The target is an ArsR family transcriptional regulator from Pseudomonadota.

Target sequence: MPPNLQPTFRALSDPTRRNILRMLGQRDMTIAEVSAQFDMTRAAVKKHLVVLSDGGLITVRTEGRERINTLNAQALKPVTDWLSWFERFWDTHLDALKDAIETEDTELEKDTKDDTGHHTND

Starting minibinder sequence: SEEEIVEELKELARANGRDDLLEEIDDPLGAVLFFLESEDLSEEERRRYRRIFEKLAAYFVEEIKRAASQ

Here is the predicted structure of the unmutated complex.
Amino acid sequence: MPPNLQPTFRALSDPTRRNILRMLGQRDMTIAEVSAQFDMTRAAVKKHLVVLSDGGLITVRTEGRERINTLNAQALKPVTDWLSWFERFWDTHLDALKDAIETEDTELEKDTKDDTGHHTND
Amino acid sequence: SEEEIVEELKELARANGRDDLLEEIDDPLGAVLFFLESEDLSEEERRRYRRIFEKLAAYFVEEIKRAASQ
């Protein structure tokens, strides 16, 4: 995991924060609006919003006395790029592992014991 | 459910003395769940994110077991 993306991934690790982000994707919201939507105290909502802001996933603007939270969708692109990278990386790793297993199976075709082949359960 | 699988992976990591992996499991799998939970996700995109979830889960099972055998 790239260290510069760790706060972004940490912000996405919680289901409540994911739901807050989904709502912010539909419209900008104040803390009071988030609190009402999720039946949470304003203190609890503020803690989540701080984590989301630290992860770069929201921005805050001030309109009069109101603080308006807005989704920063651009911060999601490095996340999707990393997931795409992992997908390709793991495919390459699985291909190498498959080749090693097939070579080992060929050399052990007459011997069904698995002293070097670990049988993987789910 | 995918969230249950995440918790099962974390329990497996703890059982194998791999508490060092707990955040590494939560972080990328939570990101995949974020996209899977989208209302606008096409069926093709849903299948892709589900495959990524399965690959990440398989990767962590392998990582948990690798350290246990060292």

All structures and binding outcomes described here come from computation, and none has been measured.

## Variant 1: A31R

What happens when A31R puts a long, charged side chain in the binder's second helix?

Prediction: The variant is predicted to bind far worse than its parent, the starting design, and is dropped. Binder A31 rests against target F9, whereas with arginine no reliable binding arrangement emerges. A methyl group probably fits a snug, nonpolar space that cannot take arginine's bulk or charge.

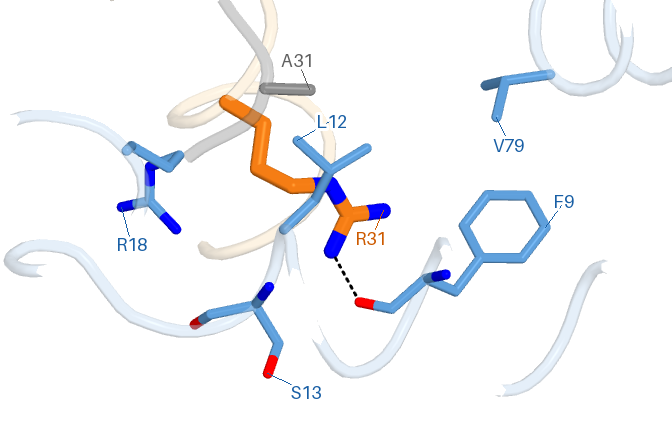
A31R with target F9, L12, S13, R18 and V79; in the close-ups, the old side chain is gray, the new one orange and target residues blue. The close-ups each come from a single predicted structure, whose polar contacts are dashed; the text goes by what most predictions agree on, which may be fewer bonds.

## Variant 2: E23D

Does shortening an acidic side chain in helix 2, through E23D, make a difference?

Prediction: Expected binding is about the same, so the parent stays. Binder E23 only grazes target R10, while aspartate lies against it and forms a salt bridge. The opposite charges suit each other, but the added contact brings no evident advantage.

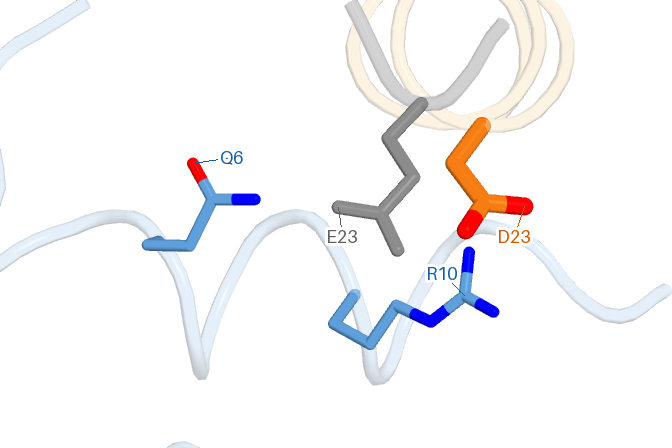
E23D shown with target Q6 and R10.

## Variant 3: F34V

How does the binder fare when F34V trades an aromatic ring in helix 2 for a small branched group?

Prediction: The calculation strongly disfavors this change, and phenylalanine is kept. Binder F34 nestles among target L12, R18, L21 and L76, but the valine variant cannot be placed on the target with confidence. Valine is also hydrophobic, yet it is probably too short to fill this leucine-rich site.

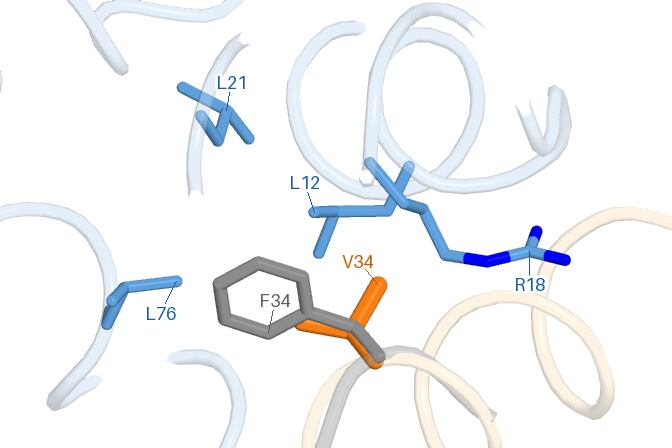
F34V laid onto the parent's pose, with target L12, R18, L21 and L76.

## Variant 4: L56V

What follows from L56V, which swaps one branched hydrophobic residue for another in helix 3?

Prediction: This variant is expected to be a much weaker binder and is set aside. Binder L56 touches target W82 and F86, while valine reaches only F86. Elsewhere, the salt bridge from binder D27 to target R10 disappears. Leucine's extra length seems necessary to span this aromatic patch.

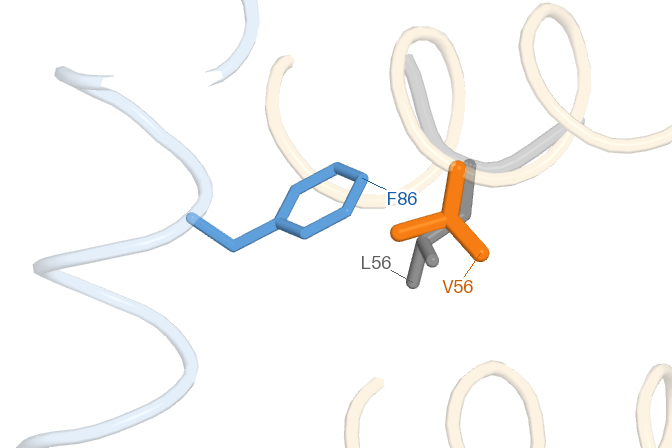
L56V with target F86, the parent binder laid onto the variant's pose.

## Variant 5: F34A

What does a methyl group do at position 34 of helix 2, as in F34A?

Prediction: Predicted binding is far worse, and the parent stands. The binder's ring that met target L12, R18, L21 and L76 is gone, and the model finds no convincing complex. As with valine, the likely cause is a hydrophobic site left unfilled.

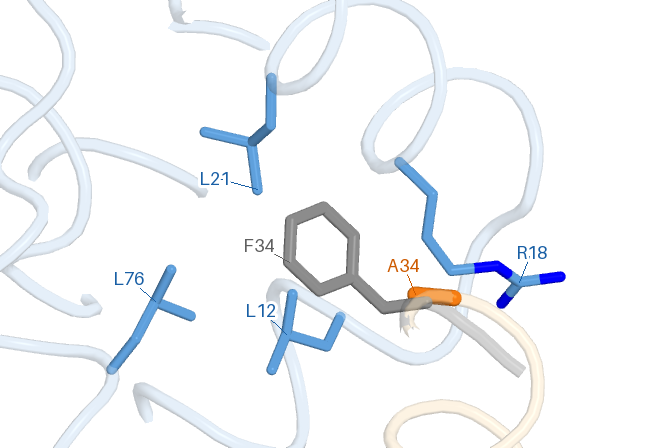
F34A superimposed on the parent's pose, with target L12, R18, L21 and L76.

## Variant 6: D26E

Does it matter if D26E lengthens an acidic side chain in helix 2?

Prediction: The variant is predicted to bind better and becomes the parent. Binder D26 makes only glancing contact with target R10 and S13, whereas glutamate forms a salt bridge with R10. Binder A31 also gains contact with target L12. The extra methylene plausibly brings the negative charge within comfortable reach of the arginine.

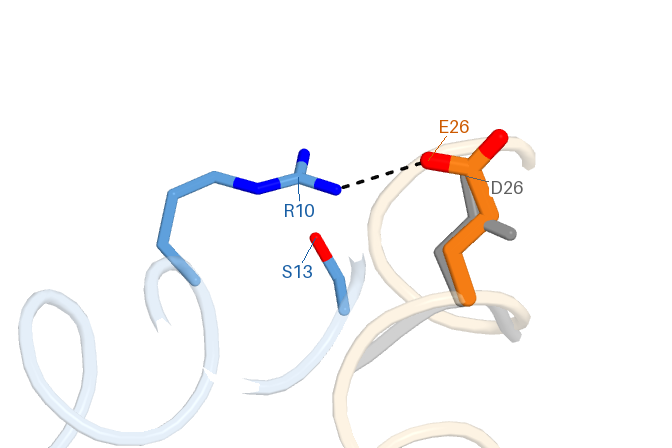
D26E shown with target R10 and S13.

## Variant 7: D40Q

What is the effect of D40Q, which removes a negative charge from a binder loop?

Prediction: The calculation has no real preference, so the D26E parent is retained. Neither aspartate nor glutamine keeps up a contact with the target, which probably explains why the charge matters little here.

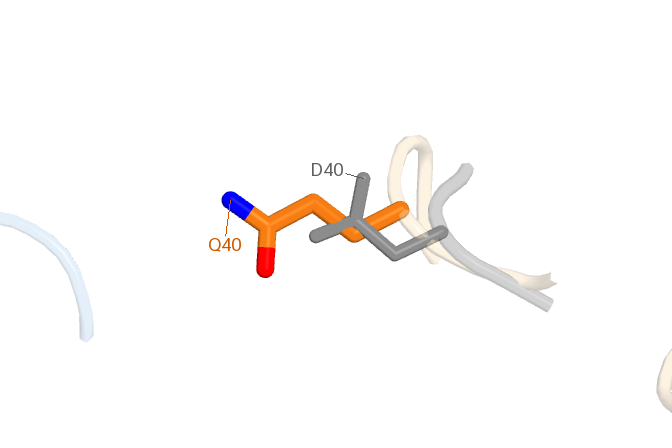
D40Q, with no target residue near enough to draw.

## Variant 8: L33W

How does helix 2 respond to the larger hydrophobic side chain of L33W?

Prediction: A much weaker binder is expected, and the change is not kept. Tryptophan lies against target R18, as leucine does, but binder E23 loses the contact and salt bridge it has with target R10 in this parent. The rigid, bulky ring may shift the helix and disturb pairings farther along it.

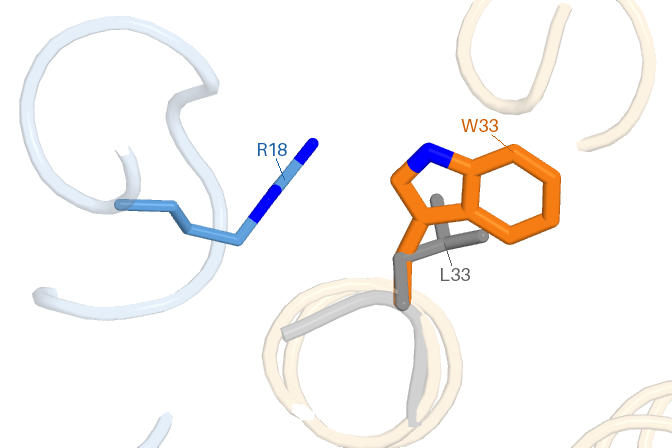
L33W shown with target R18.

## Variant 9: K55H

What happens when K55H replaces a lysine in helix 3 with histidine?

Prediction: The variant is predicted to bind worse, so lysine stays. Binder K55 rests against target W90, makes a hydrogen bond to it involving the backbone, and forms a salt bridge with target D91. Histidine touches target W90 and L94 but makes neither polar interaction, and binder A31 parts from target L12. Being shorter and mostly neutral, histidine is probably a poor partner for the aspartate.

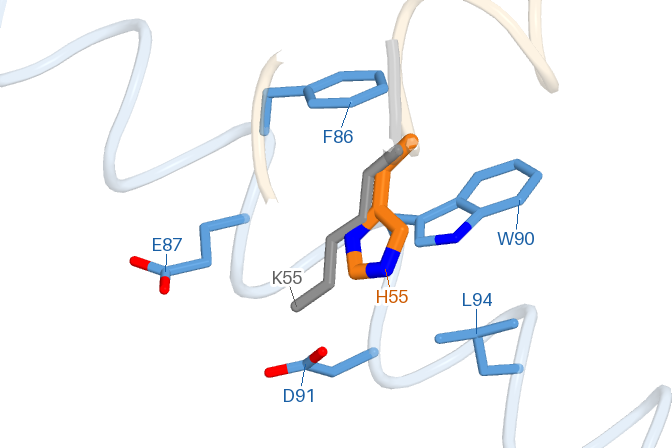
K55H with target F86, E87, W90, D91 and L94.

## Variant 10: R50G

Does removing a helix 3 side chain altogether, with R50G, alter the result?

Prediction: Computed binding is essentially unchanged, and the parent remains. Binder position 50 has no lasting contact with the target in either form. Glycine often destabilizes helices, but no such cost shows in this comparison.

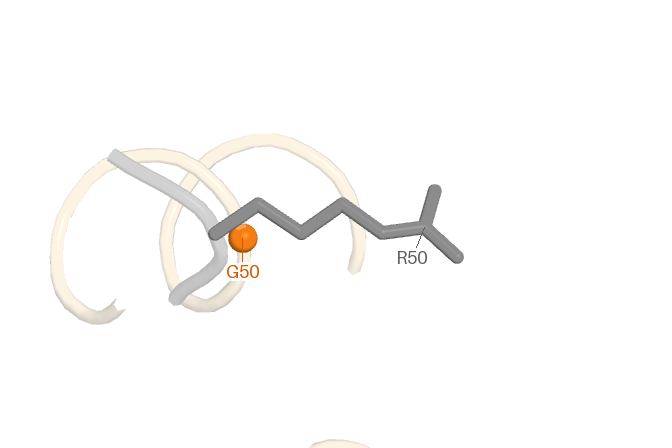
R50G, with no target residue close enough to show.

## Variant 11: L33Q

What comes of L33Q, which places a flexible polar residue in helix 2?

Prediction: The change is neither favored nor disfavored by the calculation and is not carried forward. Glutamine preserves leucine's contact with target R18, although binder A31 no longer meets target L12. Set beside the tryptophan result, this suggests that size and shape matter more than hydrophobicity at binder position 33.

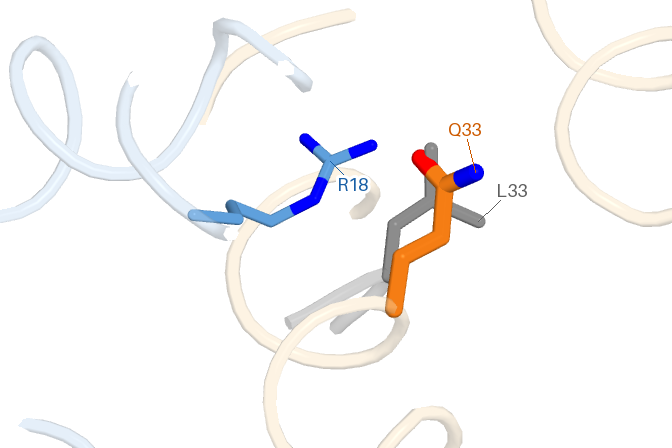
L33Q shown with target R18.

## Variant 12: P28K

How does the design fare when P28K exchanges a helix 2 proline for lysine?

Prediction: This variant is expected to be a stronger binder, making D26E/P28K the new parent. Binder P28 touches target M1 and W82, while lysine keeps W82 and meets target F9 in place of M1. Binder E62 gains contact with target W90, and binder A31 loses contact with target L12.

Lysine's long hydrocarbon stem can lie along aromatic rings, and removing proline may also relax the helix. Either could contribute, and this variant does not separate them.

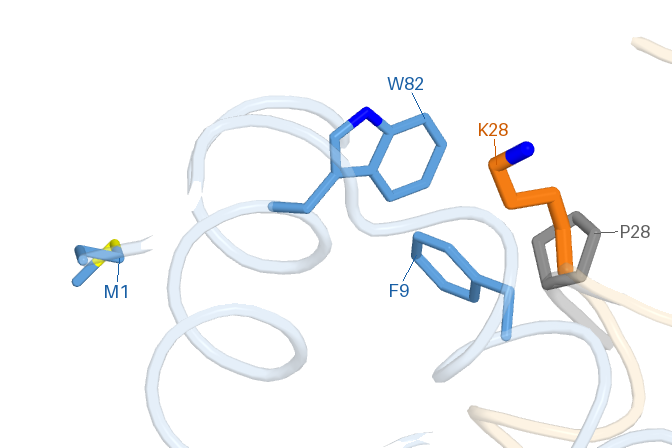
P28K with target M1, F9 and W82.

## Variant 13: E37D

What does E37D do by keeping a negative charge in helix 2 but shortening its reach?

Prediction: The variant is predicted to bind about as well as the parent, which is kept. Binder E37 forms salt bridges with target R18 and R22, and aspartate retains only the one with R22. Meanwhile, binder L33 gains a backbone hydrogen bond with target R22, binder F34 touches that same arginine, and binder F35 reaches target V79. These additions may offset the lost bridge.

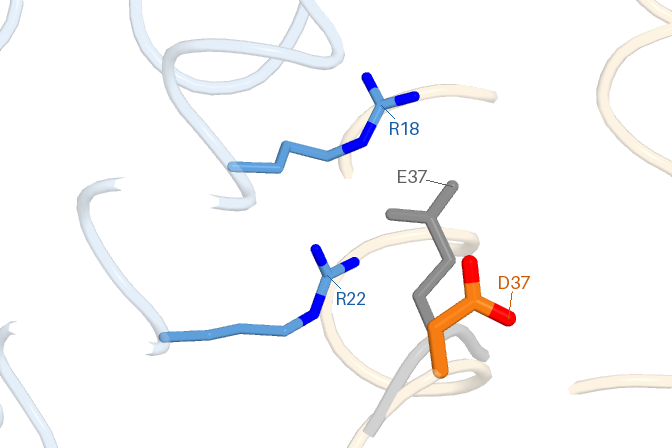
E37D shown with target R18 and R22.

## Variant 14: D40Q

Does the loop change D40Q behave differently now that the parent carries P28K?

Prediction: Again, expected binding is about the same, and aspartate stays. Both side chains remain without a persistent partner on the target, consistent with a position outside the interface.

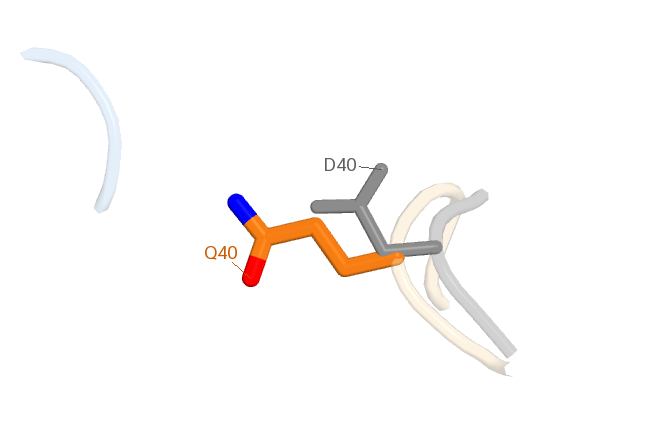
D40Q, with no target residue within drawing range.

## Variant 15: E43A

What results when E43A trims a glutamate in helix 3 to alanine?

Prediction: The calculation puts the variant level with the parent, so it is not adopted. Neither residue engages the target consistently. Binder F35 picks up a contact with target V79, without apparent benefit.

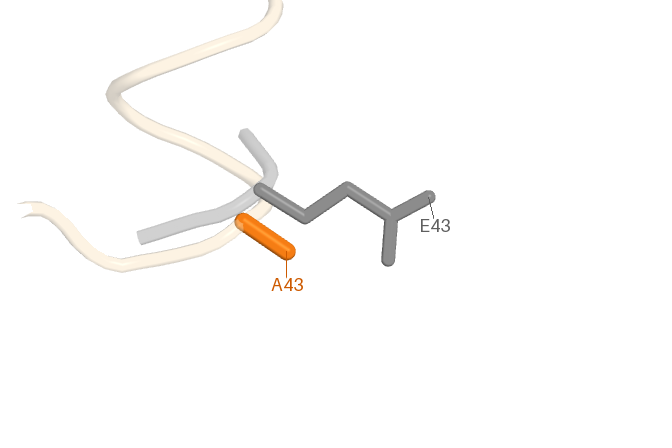
E43A, with no target residue near enough to appear.

## Variant 16: E2Q

Does neutralizing a charge near the start of helix 1, with E2Q, have an effect?

Prediction: Little changes in predicted binding, and the parent is retained. Binder position 2 makes no stable target contact as either an acid or an amide. The contact between binder F35 and target V79 appears here too, again with no clear gain.

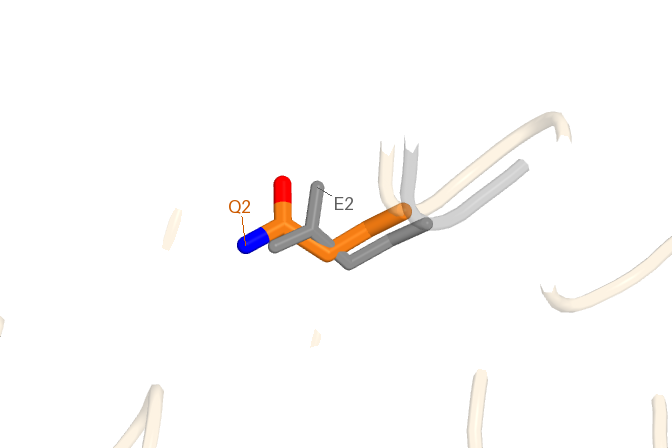
E2Q, with no target residue close enough to draw.

## Variant 17: G30Q

What happens when G30Q adds a side chain where helix 2 has none?

Prediction: The variant is strongly disfavored by the calculation, and glycine stays. Binder G30 lightly brushes target L12, S13 and R18. Glutamine presses against S13 and hydrogen bonds to R18, and binder F35 meets target V79, but binder L33 loses its contact with R18. Glycine probably lets the helix approach closely, and a new hydrogen bond seems unable to repay the crowding.

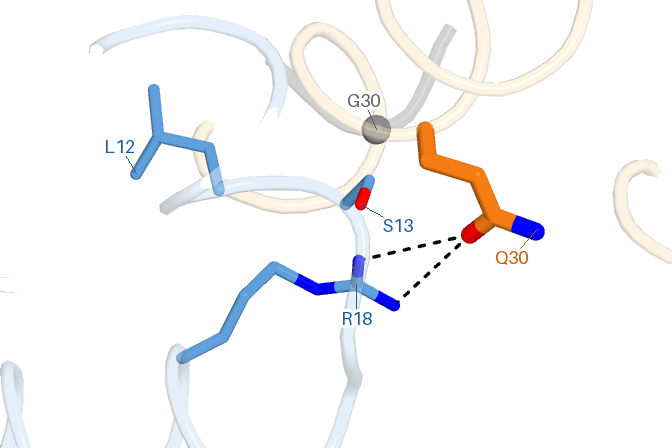
G30Q with target L12, S13 and R18.

## Variant 18: E37Y

How does an uncharged aromatic residue serve in helix 2 when E37Y is made?

Prediction: The variant is expected to be a comparable binder and does not replace the parent. The salt bridges from binder E37 to target R18 and R22 vanish, and tyrosine only skims R22. As with aspartate, target R22 gains a backbone hydrogen bond with binder L33 and a contact with binder F34, while binder F35 meets target V79. The charge appears dispensable, perhaps because neighboring residues compensate.

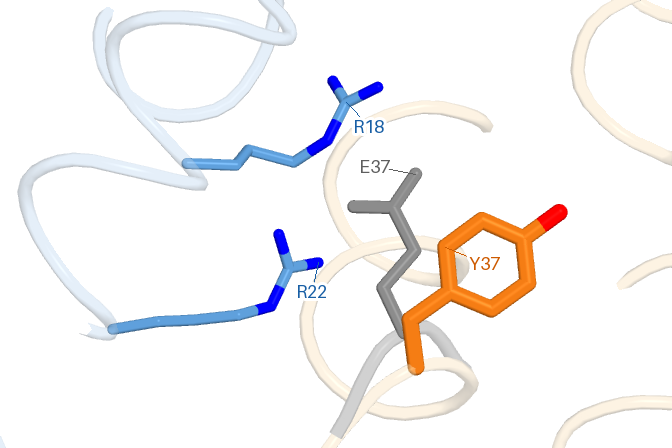
E37Y shown with target R18 and R22.

## Variant 19: L33Y

What does tyrosine do at position 33 of helix 2, in L33Y?

Prediction: This variant is predicted to bind far worse and is discarded. Binder L33 sits against target R18, which tyrosine scarcely contacts. New contacts from binder A31 to target L12 and from binder F35 to target V79 do not rescue it. With glutamine tolerated and both aromatic replacements disfavored, the site seems to need a slimmer, more flexible side chain.

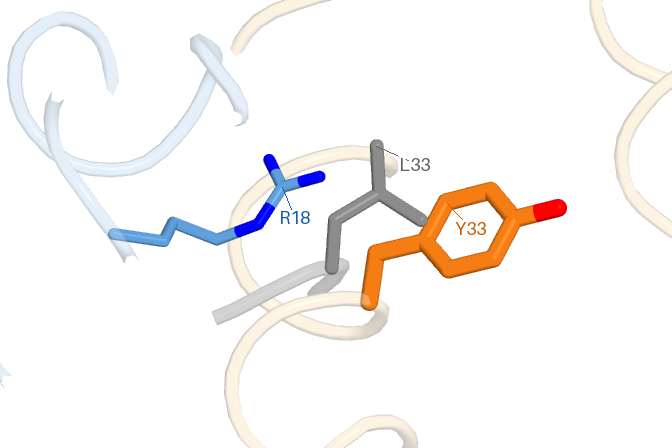
L33Y shown with target R18.

## The resulting design

The best design overall is D26E/P28K, which is predicted to bind far better than the starting design and has a confidently modelled interface.

Final sequence: SEEEIVEELKELARANGRDDLLEEIEDKLGAVLFFLESEDLSEEERRRYRRIFEKLAAYFVEEIKRAASQ

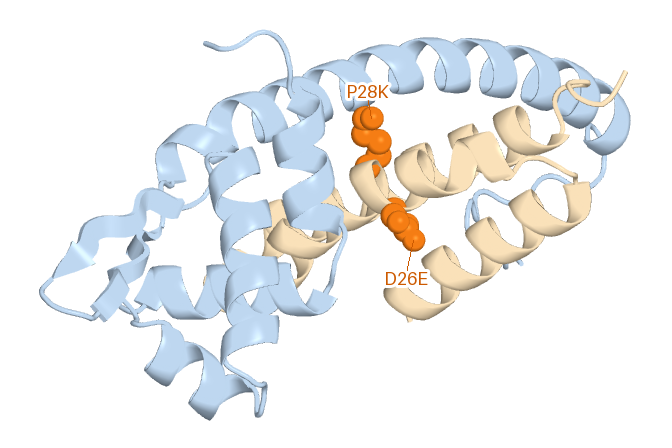
The whole final complex, with the target pale blue, the binder pale orange and the side chains changed by D26E/P28K as orange spheres.

## What this target wants from a binder

The predictions favor a closely fitted hydrophobic core on binder helices 2 and 3. It calls for a large ring at F34, among target L12, R18, L21 and L76, and for leucine's reach at L56, against target W82 and F86. Binder V32, F35, I52 and Y59 extend this surface in the model, though no variant tests them. Small residues are favored at binder G30 and A31, and leucine or glutamine at position 33.

Around the core, the calculation prefers glutamate at binder position 26, which joins binder E23 and D27 around target R10. It also prefers lysine at binder position 28, beside target F9 and W82, and at position 55, beside target W90 and D91. Salt bridges are not equally valuable: those of binder E37 can go at little predicted cost. The changes tried at binder positions 2, 40, 43 and 50, which lack lasting target contacts, make little difference.

The predictions argue against shrinking binder F34 or L56, putting long side chains at positions 30 or 31, placing an aromatic ring at 33, or trading K55 for histidine.